Scientist: The target is the ribosomal processing cysteine protease Prp from Alicyclobacillaceae: MIQLDVYEQAGRIRRFTVRGHAGAGPAGRDIVCAAVSALVLNAINSCEVLLGCPLAVDDDGETLVCEVPAGTRDPEGVQLLLESMVFGVKQTADAHPRHVAVRTRSV

The starting binder is an antibody Fv: VH: QVQLQQWGAGLLKPSETLSLTCAVYGGSFSGYLWSWIRQPPGKGLEWIGEINNKGITTYNPSLKSRVTMSVDTSKNQFSLKVSSVTAADTAVYFCAREDRDILALDVWGKGTTVTVSS VL: QSVLTQPPSASGTPGQRVSISCSGSSSNIGRNNVWWYQQLPGTAPKLLIFDNDERPSGVPDRFSGSKSGTSASLAISGLRSEDEADYYCAADDDSLAGTVFGTGTKVTVL

Backbone model:
Amino acid sequence: MIQLDVYEQAGRIRRFTVRGHAGAGPAGRDIVCAAVSALVLNAINSCEVLLGCPLAVDDDGETLVCEVPAGTRDPEGVQLLLESMVFGVKQTADAHPRHVAVRTRSV
Amino acid sequence: QVQLQQWGAGLLKPSETLSLTCAVYGGSFSGYLWSWIRQPPGKGLEWIGEINNKGITTYNPSLKSRVTMSVDTSKNQFSLKVSSVTAADTAVYFCAREDRDILALDVWGKGTTVTVSS
Amino acid sequence: QSVLTQPPSASGTPGQRVSISCSGSSSNIGRNNVWWYQQLPGTAPKLLIFDNDERPSGVPDRFSGSKSGTSASLAISGLRSEDEADYYCAADDDSLAGTVFGTGTKVTVL
């Protein structure tokens, strides 16, 4: 199962993690993994390239950790892109409930 | 508070179809997975399958050929059918809710005893 | 492996610590979180532990869970007569794309 964990503070996304098994699984799982990866990478890359707001990313091949740095110059734009990512992953989870889960935590 | 109420025929003959219904009260039907679990007398728990509010199912592979689950979102109900029953299908059948934040079966029905005569 | 293995029984006197093992494989416990369910006699199961070691609201802190490799453990400290029940571990199994339960452990309070 691919799992997106979203950490919010005062209703704002501060950090998220993506974990799951890469490169090995049933054919339906590989397609879903690709869909989630595309949504996550698009959000990270759009923050950097379109907004000039690079995120702090650590990816060890099993777990991707992404944080919004303190003092981000376009916090509203970053929030919109991250919220769009979460919305897309939630839609994927609705269609593939055994393969994708999304958890939201308030901190 | 969420409650699950379940019902269906408790006594069947071999080759008949088991049919159970579970109704959800005091909570949302959408945003959860809805499961059936069974427990033969004096034995452990066996997961049968799950369904979401859009009708997407996952079944235990050992039972998949005989199991059908369905939802009726207008009534906040989900149902189980097991075809071609034998004495091996004698069990207490539970419906349950999977909370998608903790990924666990957090609310259970009280169970329905189903007996398949020999 | 489609079934998680537990000892069939465990026992203790009031106030003792009882531990229940749950042995699985790399396709289930090795990759996925473990849940524990308590089933009191004549009742439906109740969620006791989720995410390996988390307790839902209302579960006393004398219940604790742990996971290591392909195995998990439930511990009951300060054993009480109301803890006499059947206990089941559970996990998702990636090979089956489904949930598997443990064989169950009957805890007896002497």

How does it sit?

Colleague: All structures and outcomes here are computed, not measured. Numbering runs sequentially along each chain. VH Glu50 and VL Asp92 form salt bridges with target Arg98, which also lies against VH Trp47. VH Leu33 and Ile56 rest against target Pro97, while VH Asn52 and Lys54 hold target Asp94. VH Arg100 hydrogen-bonds to the target backbone. Along a target strand, VH Leu103 meets Ala101 and VL Asp51 pairs with Arg103.

Scientist: Will VL Asp92→Trp let the binder engage the target more strongly?

Colleague: No, less strongly, by prediction. This CDR-L3 aspartate pairs with target Arg98, which a bulky, neutral indole cannot do by charge. The variant has no reliable placement, so blaming the lost salt bridge is an inference.

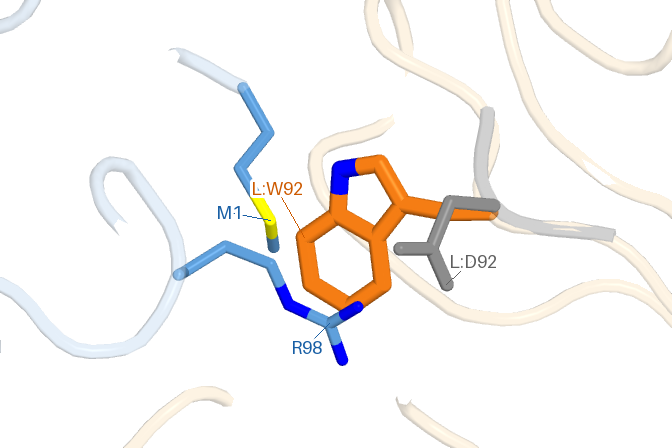
VL Asp92→Trp laid onto the earlier pose, with the old side chain gray, the new one orange, and target Met1 and Arg98 blue. The close-ups each come from a single predicted structure, whose polar contacts are dashed; the text follows the consensus of the predictions, so the two can differ.

Scientist: Does VL Asp94→Tyr leave binding intact?

Colleague: No, it is predicted to impair binding. This CDR-L3 aspartate only grazes target Met1, and with tyrosine the pose is uncertain. So slight a contact does little to explain the loss.

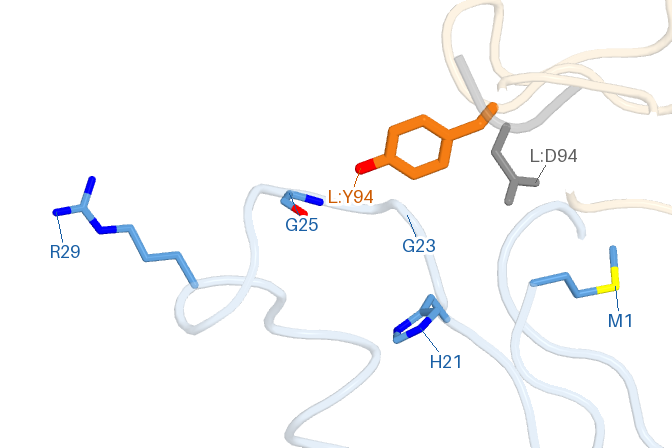
VL Asp94→Tyr with target Met1, His21, Gly23, Gly25 and Arg29.

Scientist: What does VL Gly98→Glu mean for target engagement?

Colleague: Probably stronger engagement in the model, making this the best design so far. Both glycine and glutamate at this CDR-L3 position merely brush target Arg98. Extra negative charge near the arginine may help, though no salt bridge appears.

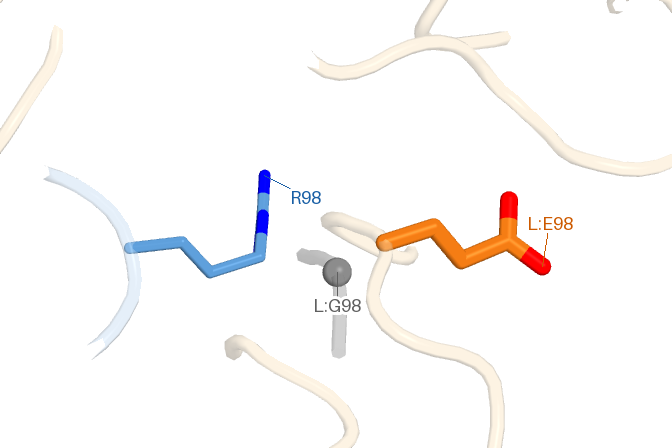
VL Gly98→Glu with target Arg98.

Scientist: Building on that, does VH Asn52→Ser improve, impair or maintain binding?

Colleague: It likely impairs modelled binding. The CDR-H2 asparagine hydrogen-bonds to the backbone of target Asp94, whereas serine just skims target Pro97. Serine is polar too, but presumably too short to reach.

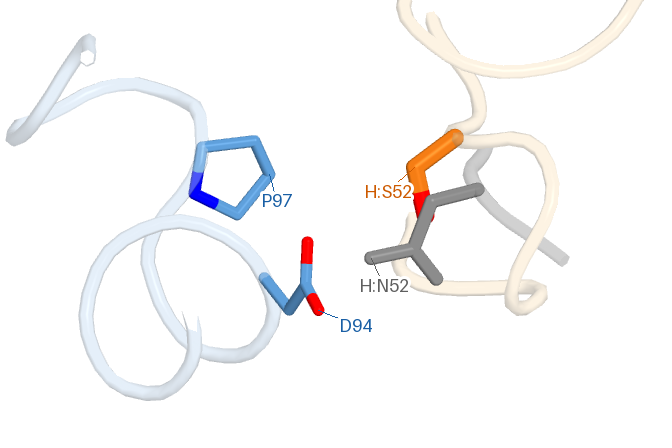
VH Asn52→Ser with target Asp94 and Pro97.

Scientist: Does VL Thr99→His reduce the binder's affinity?

Colleague: Yes, predicted affinity seems to fall sharply. In the best design so far, this CDR-L3 threonine hydrogen-bonds to target Arg98. The histidine variant cannot be placed with confidence; its ring may crowd the arginine.

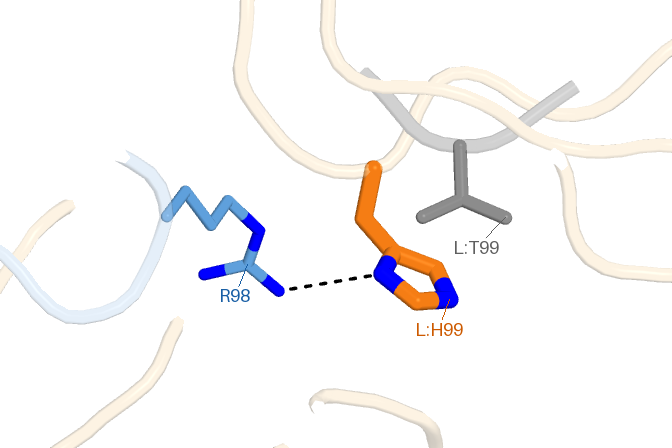
VL Thr99→His with target Arg98.

Scientist: Would switching to VH Asp101→Lys improve our hit?

Colleague: No, a large setback is predicted. The CDR-H3 aspartate lightly contacts the target strand from Val102 to Arg105, and lysine leaves the pose unresolved. Repulsion from target Arg103 and Arg105 is a plausible cause.

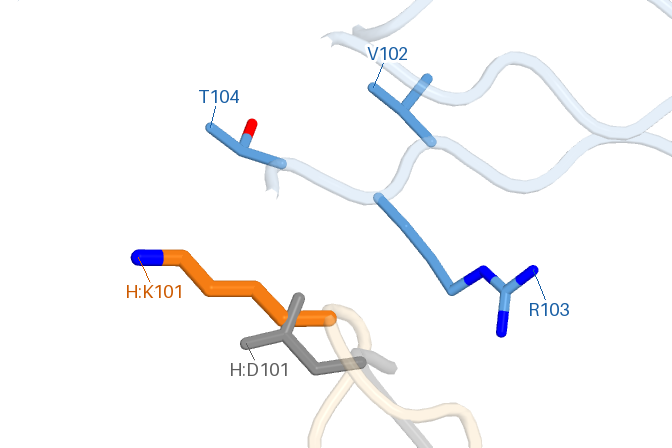
VH Asp101→Lys with target Val102, Arg103 and Thr104.

Scientist: Will VH Arg100→Gln make the binder engage more strongly?

Colleague: No, far less strongly, according to the prediction. This CDR-H3 arginine hydrogen-bonds to the backbone of target Pro97 and Val100. Glutamine gives no dependable pose, perhaps because it lacks arginine's reach and array of hydrogen-bond donors.

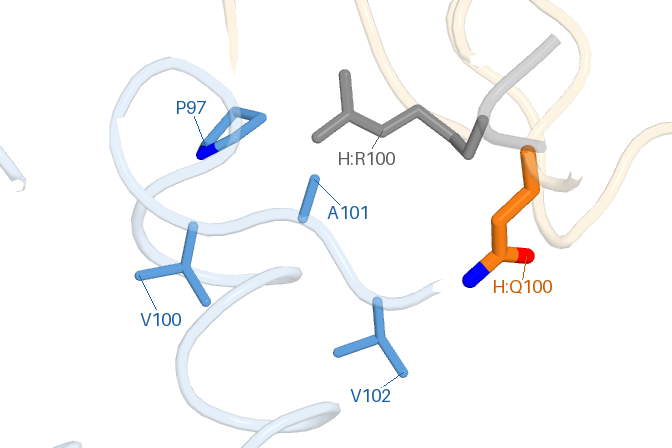
VH Arg100→Gln with target Pro97, Val100, Ala101 and Val102.

Scientist: Does binding survive VH Leu33→Tyr intact?

Colleague: No, computed binding is badly impaired. The CDR-H1 leucine makes a nonpolar contact with target Pro97. Tyrosine may be too large for that space, although the variant's placement is too uncertain to show it.

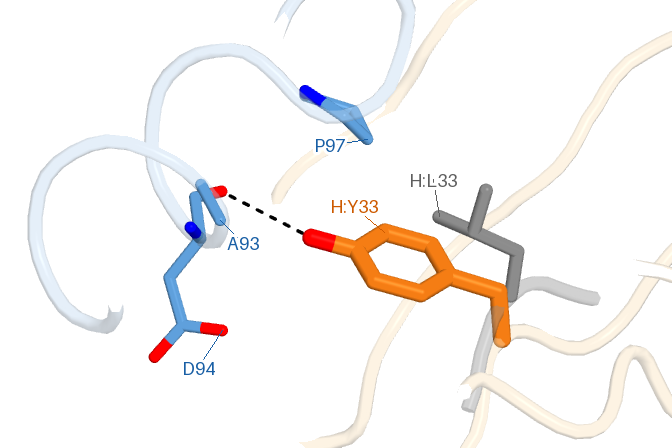
VH Leu33→Tyr with target Ala93, Asp94 and Pro97.

Scientist: Predict the consequence of VL Asp94→Pro for engagement.

Colleague: Much weaker engagement is expected. The aspartate's faint contact with target Met1 gives way to an unsettled pose. Proline restricts the backbone and removes its amide hydrogen, which might distort CDR-L3. Since tyrosine also loses, the aspartate itself may matter.

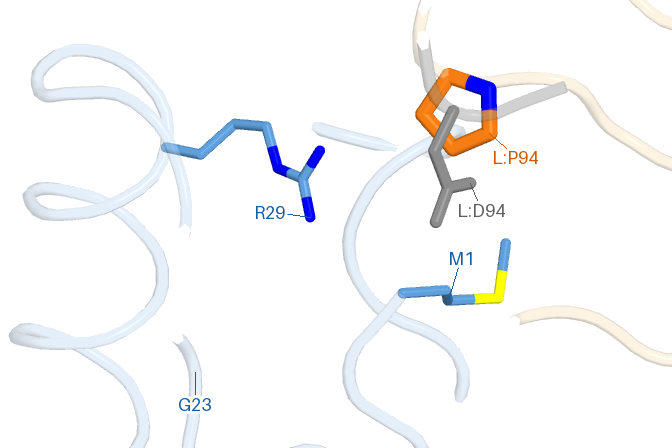
VL Asp94→Pro with target Met1, Gly23 and Arg29.

Scientist: Estimate whether VH Asp101→Gln improves, impairs or maintains binding.

Colleague: It likely improves predicted binding greatly, and joins VL Glu98 in the best design so far. Where aspartate only skirts the strand, glutamine hydrogen-bonds to the backbone of target Val102 and Thr104 and lies against Arg103. Its amide can both donate and accept hydrogen bonds, which may suit exposed backbone better than either aspartate or lysine. Elsewhere, VL Asp94 gains a hydrogen bond to the backbone of target Met1.

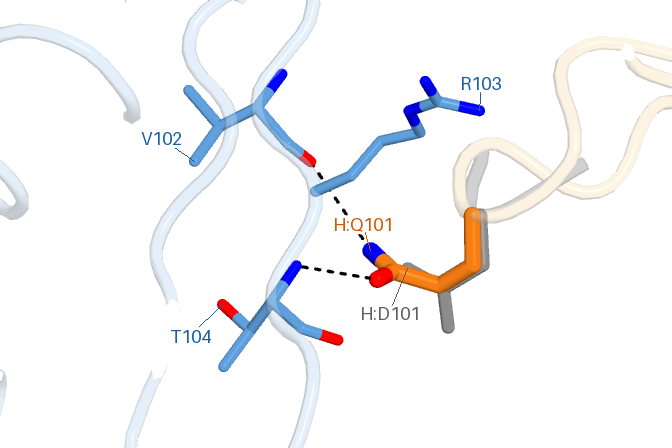
VH Asp101→Gln with target Val102, Arg103 and Thr104.

Scientist: Does VH Arg100→Phe reduce affinity?

Colleague: Yes, computed affinity seems to drop steeply, and no trustworthy pose emerges. A phenyl ring cannot supply arginine's hydrogen bonds to the backbone of target Pro97 and Val100. Together with the glutamine result, this suggests the position needs a long donor.

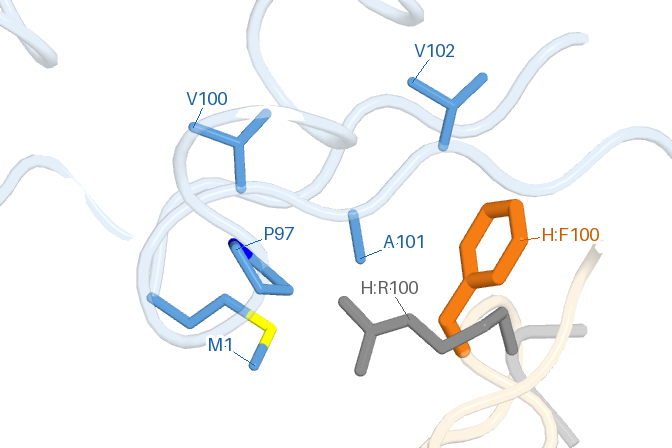
VH Arg100→Phe laid onto the earlier pose, with target Met1, Pro97, Val100, Ala101 and Val102.

Scientist: Would adopting VH Glu98→Asp improve our hit?

Colleague: Yes, it is a predicted improvement, and it carries forward. Neither residue at this CDR-H3 position keeps a stable target contact, and VH Arg100 actually loses its hydrogen bond to target Val100. The contacts do not explain the gain.

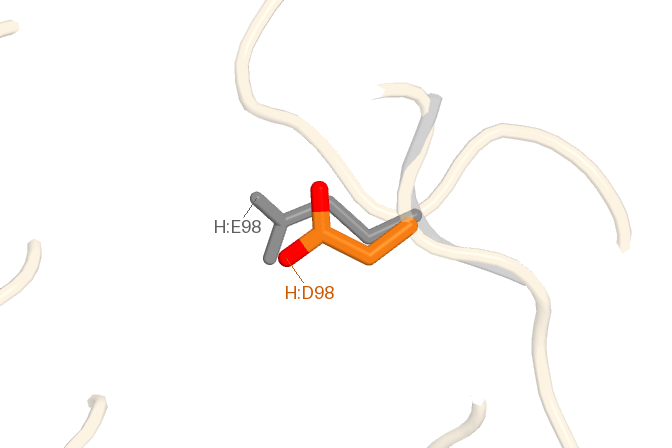
VH Glu98→Asp, with no target residue close enough to be drawn.

Scientist: Will VH Glu50→Asp + VL Thr99→Val let the binder engage more strongly?

Colleague: Yes, more strongly in the prediction, so both mutations stay. In CDR-H2, the shorter aspartate retains the salt bridge with target Arg98. Valine, lacking threonine's hydroxyl, gives up the hydrogen bond to that arginine and only brushes it, and VH Trp47 loses its contact there too. However, VH Asp98 gains a salt bridge with target Arg98, while the positive VH Arg100 now lies close by. The new pairing may outweigh the losses and the repulsion, but neither mutation can be credited alone.

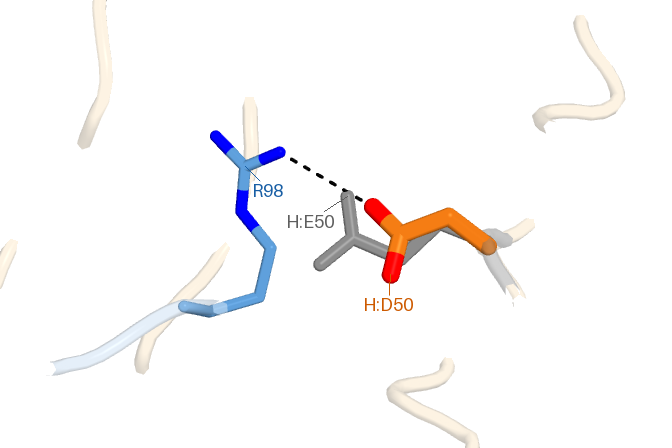
VH Glu50→Asp with target Arg98.

Scientist: Does VL Asp94→Lys leave binding intact?

Colleague: No, it severely impairs predicted binding. The hydrogen bond to the backbone of target Met1 disappears, and lysine instead bonds through its own backbone to target Arg29. With tyrosine and proline also losing, a small acidic residue seems preferred here.

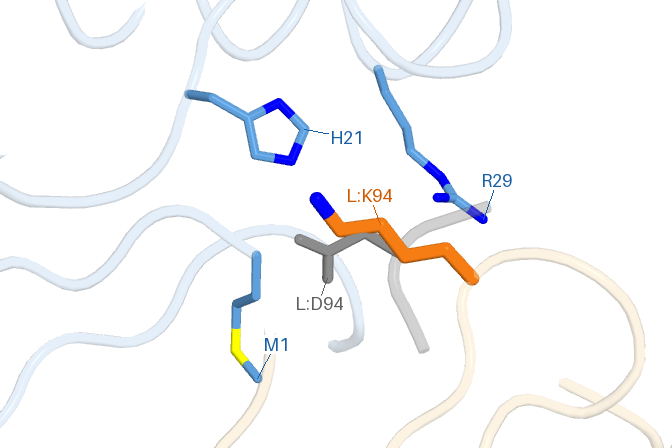
VL Asp94→Lys with target Met1, His21 and Arg29.

Scientist: What do you expect VH Leu33→Phe + VH Asp98→Glu to do to engagement?

Colleague: Probably much weaker engagement, as modelled. Phenylalanine still meets target Pro97, and glutamate keeps the salt bridge with target Arg98. Yet VH Asn52 loses its hydrogen bond to the backbone of target Asp94, and VH Leu103 loses contact with target Met1. The larger side chains may displace their neighbours, though their effects cannot be separated here.

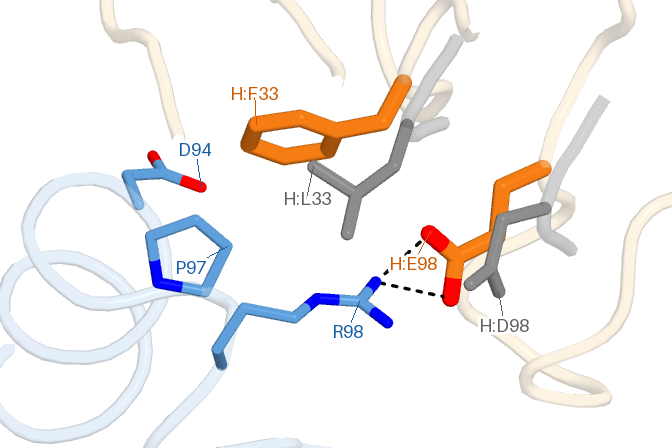
VH Leu33→Phe + VH Asp98→Glu with target Asp94, Pro97 and Arg98.

Scientist: Which design comes out best overall?

Colleague: The one carrying VH Glu50→Asp + VH Glu98→Asp + VH Asp101→Gln + VL Gly98→Glu + VL Thr99→Val: VH: QVQLQQWGAGLLKPSETLSLTCAVYGGSFSGYLWSWIRQPPGKGLEWIGDINNKGITTYNPSLKSRVTMSVDTSKNQFSLKVSSVTAADTAVYFCARDDRQILALDVWGKGTTVTVSS VL: QSVLTQPPSASGTPGQRVSISCSGSSSNIGRNNVWWYQQLPGTAPKLLIFDNDERPSGVPDRFSGSKSGTSASLAISGLRSEDEADYYCAADDDSLAEVVFGTGTKVTVL

It is predicted to bind far better than the starting design, with a confidently modelled interface.

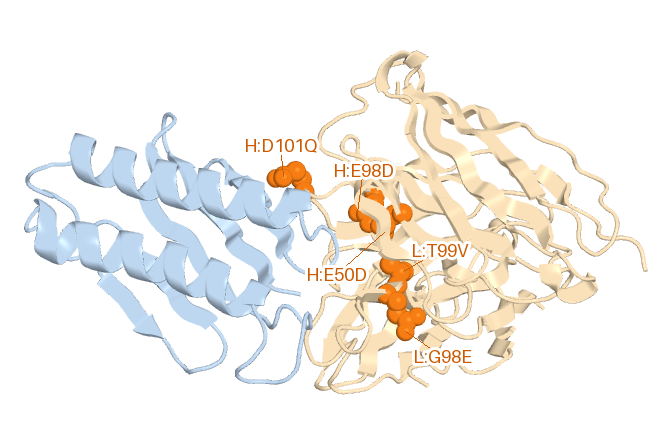
The whole final complex, with the target pale blue, the binder pale orange, and side chains that differ from the start as orange spheres.

Scientist: So what does this target want from a binder?

Colleague: The predictions favor carboxylates around target Arg98, supplied by VH Asp50, VH Asp98 and VL Asp92. Further charge pairs join VL Asp51 to target Arg103 and VH Lys54 to target Asp94, though no mutation tests those.

They also favor polar side chains that reach the target's backbone: glutamine at VH 101 for Val102 and Thr104, arginine at VH 100 for Pro97, asparagine at VH 52 for Asp94, and aspartate at VL 94 for Met1. Leucines at VH 33 and VH 103 provide nonpolar contact.

They argue against rings at VH 33, VH 100, VL 92 and VL 99, lysine at VH 101, shorter side chains at VH 52 or VH 100, and tyrosine, proline or lysine in place of VL Asp94.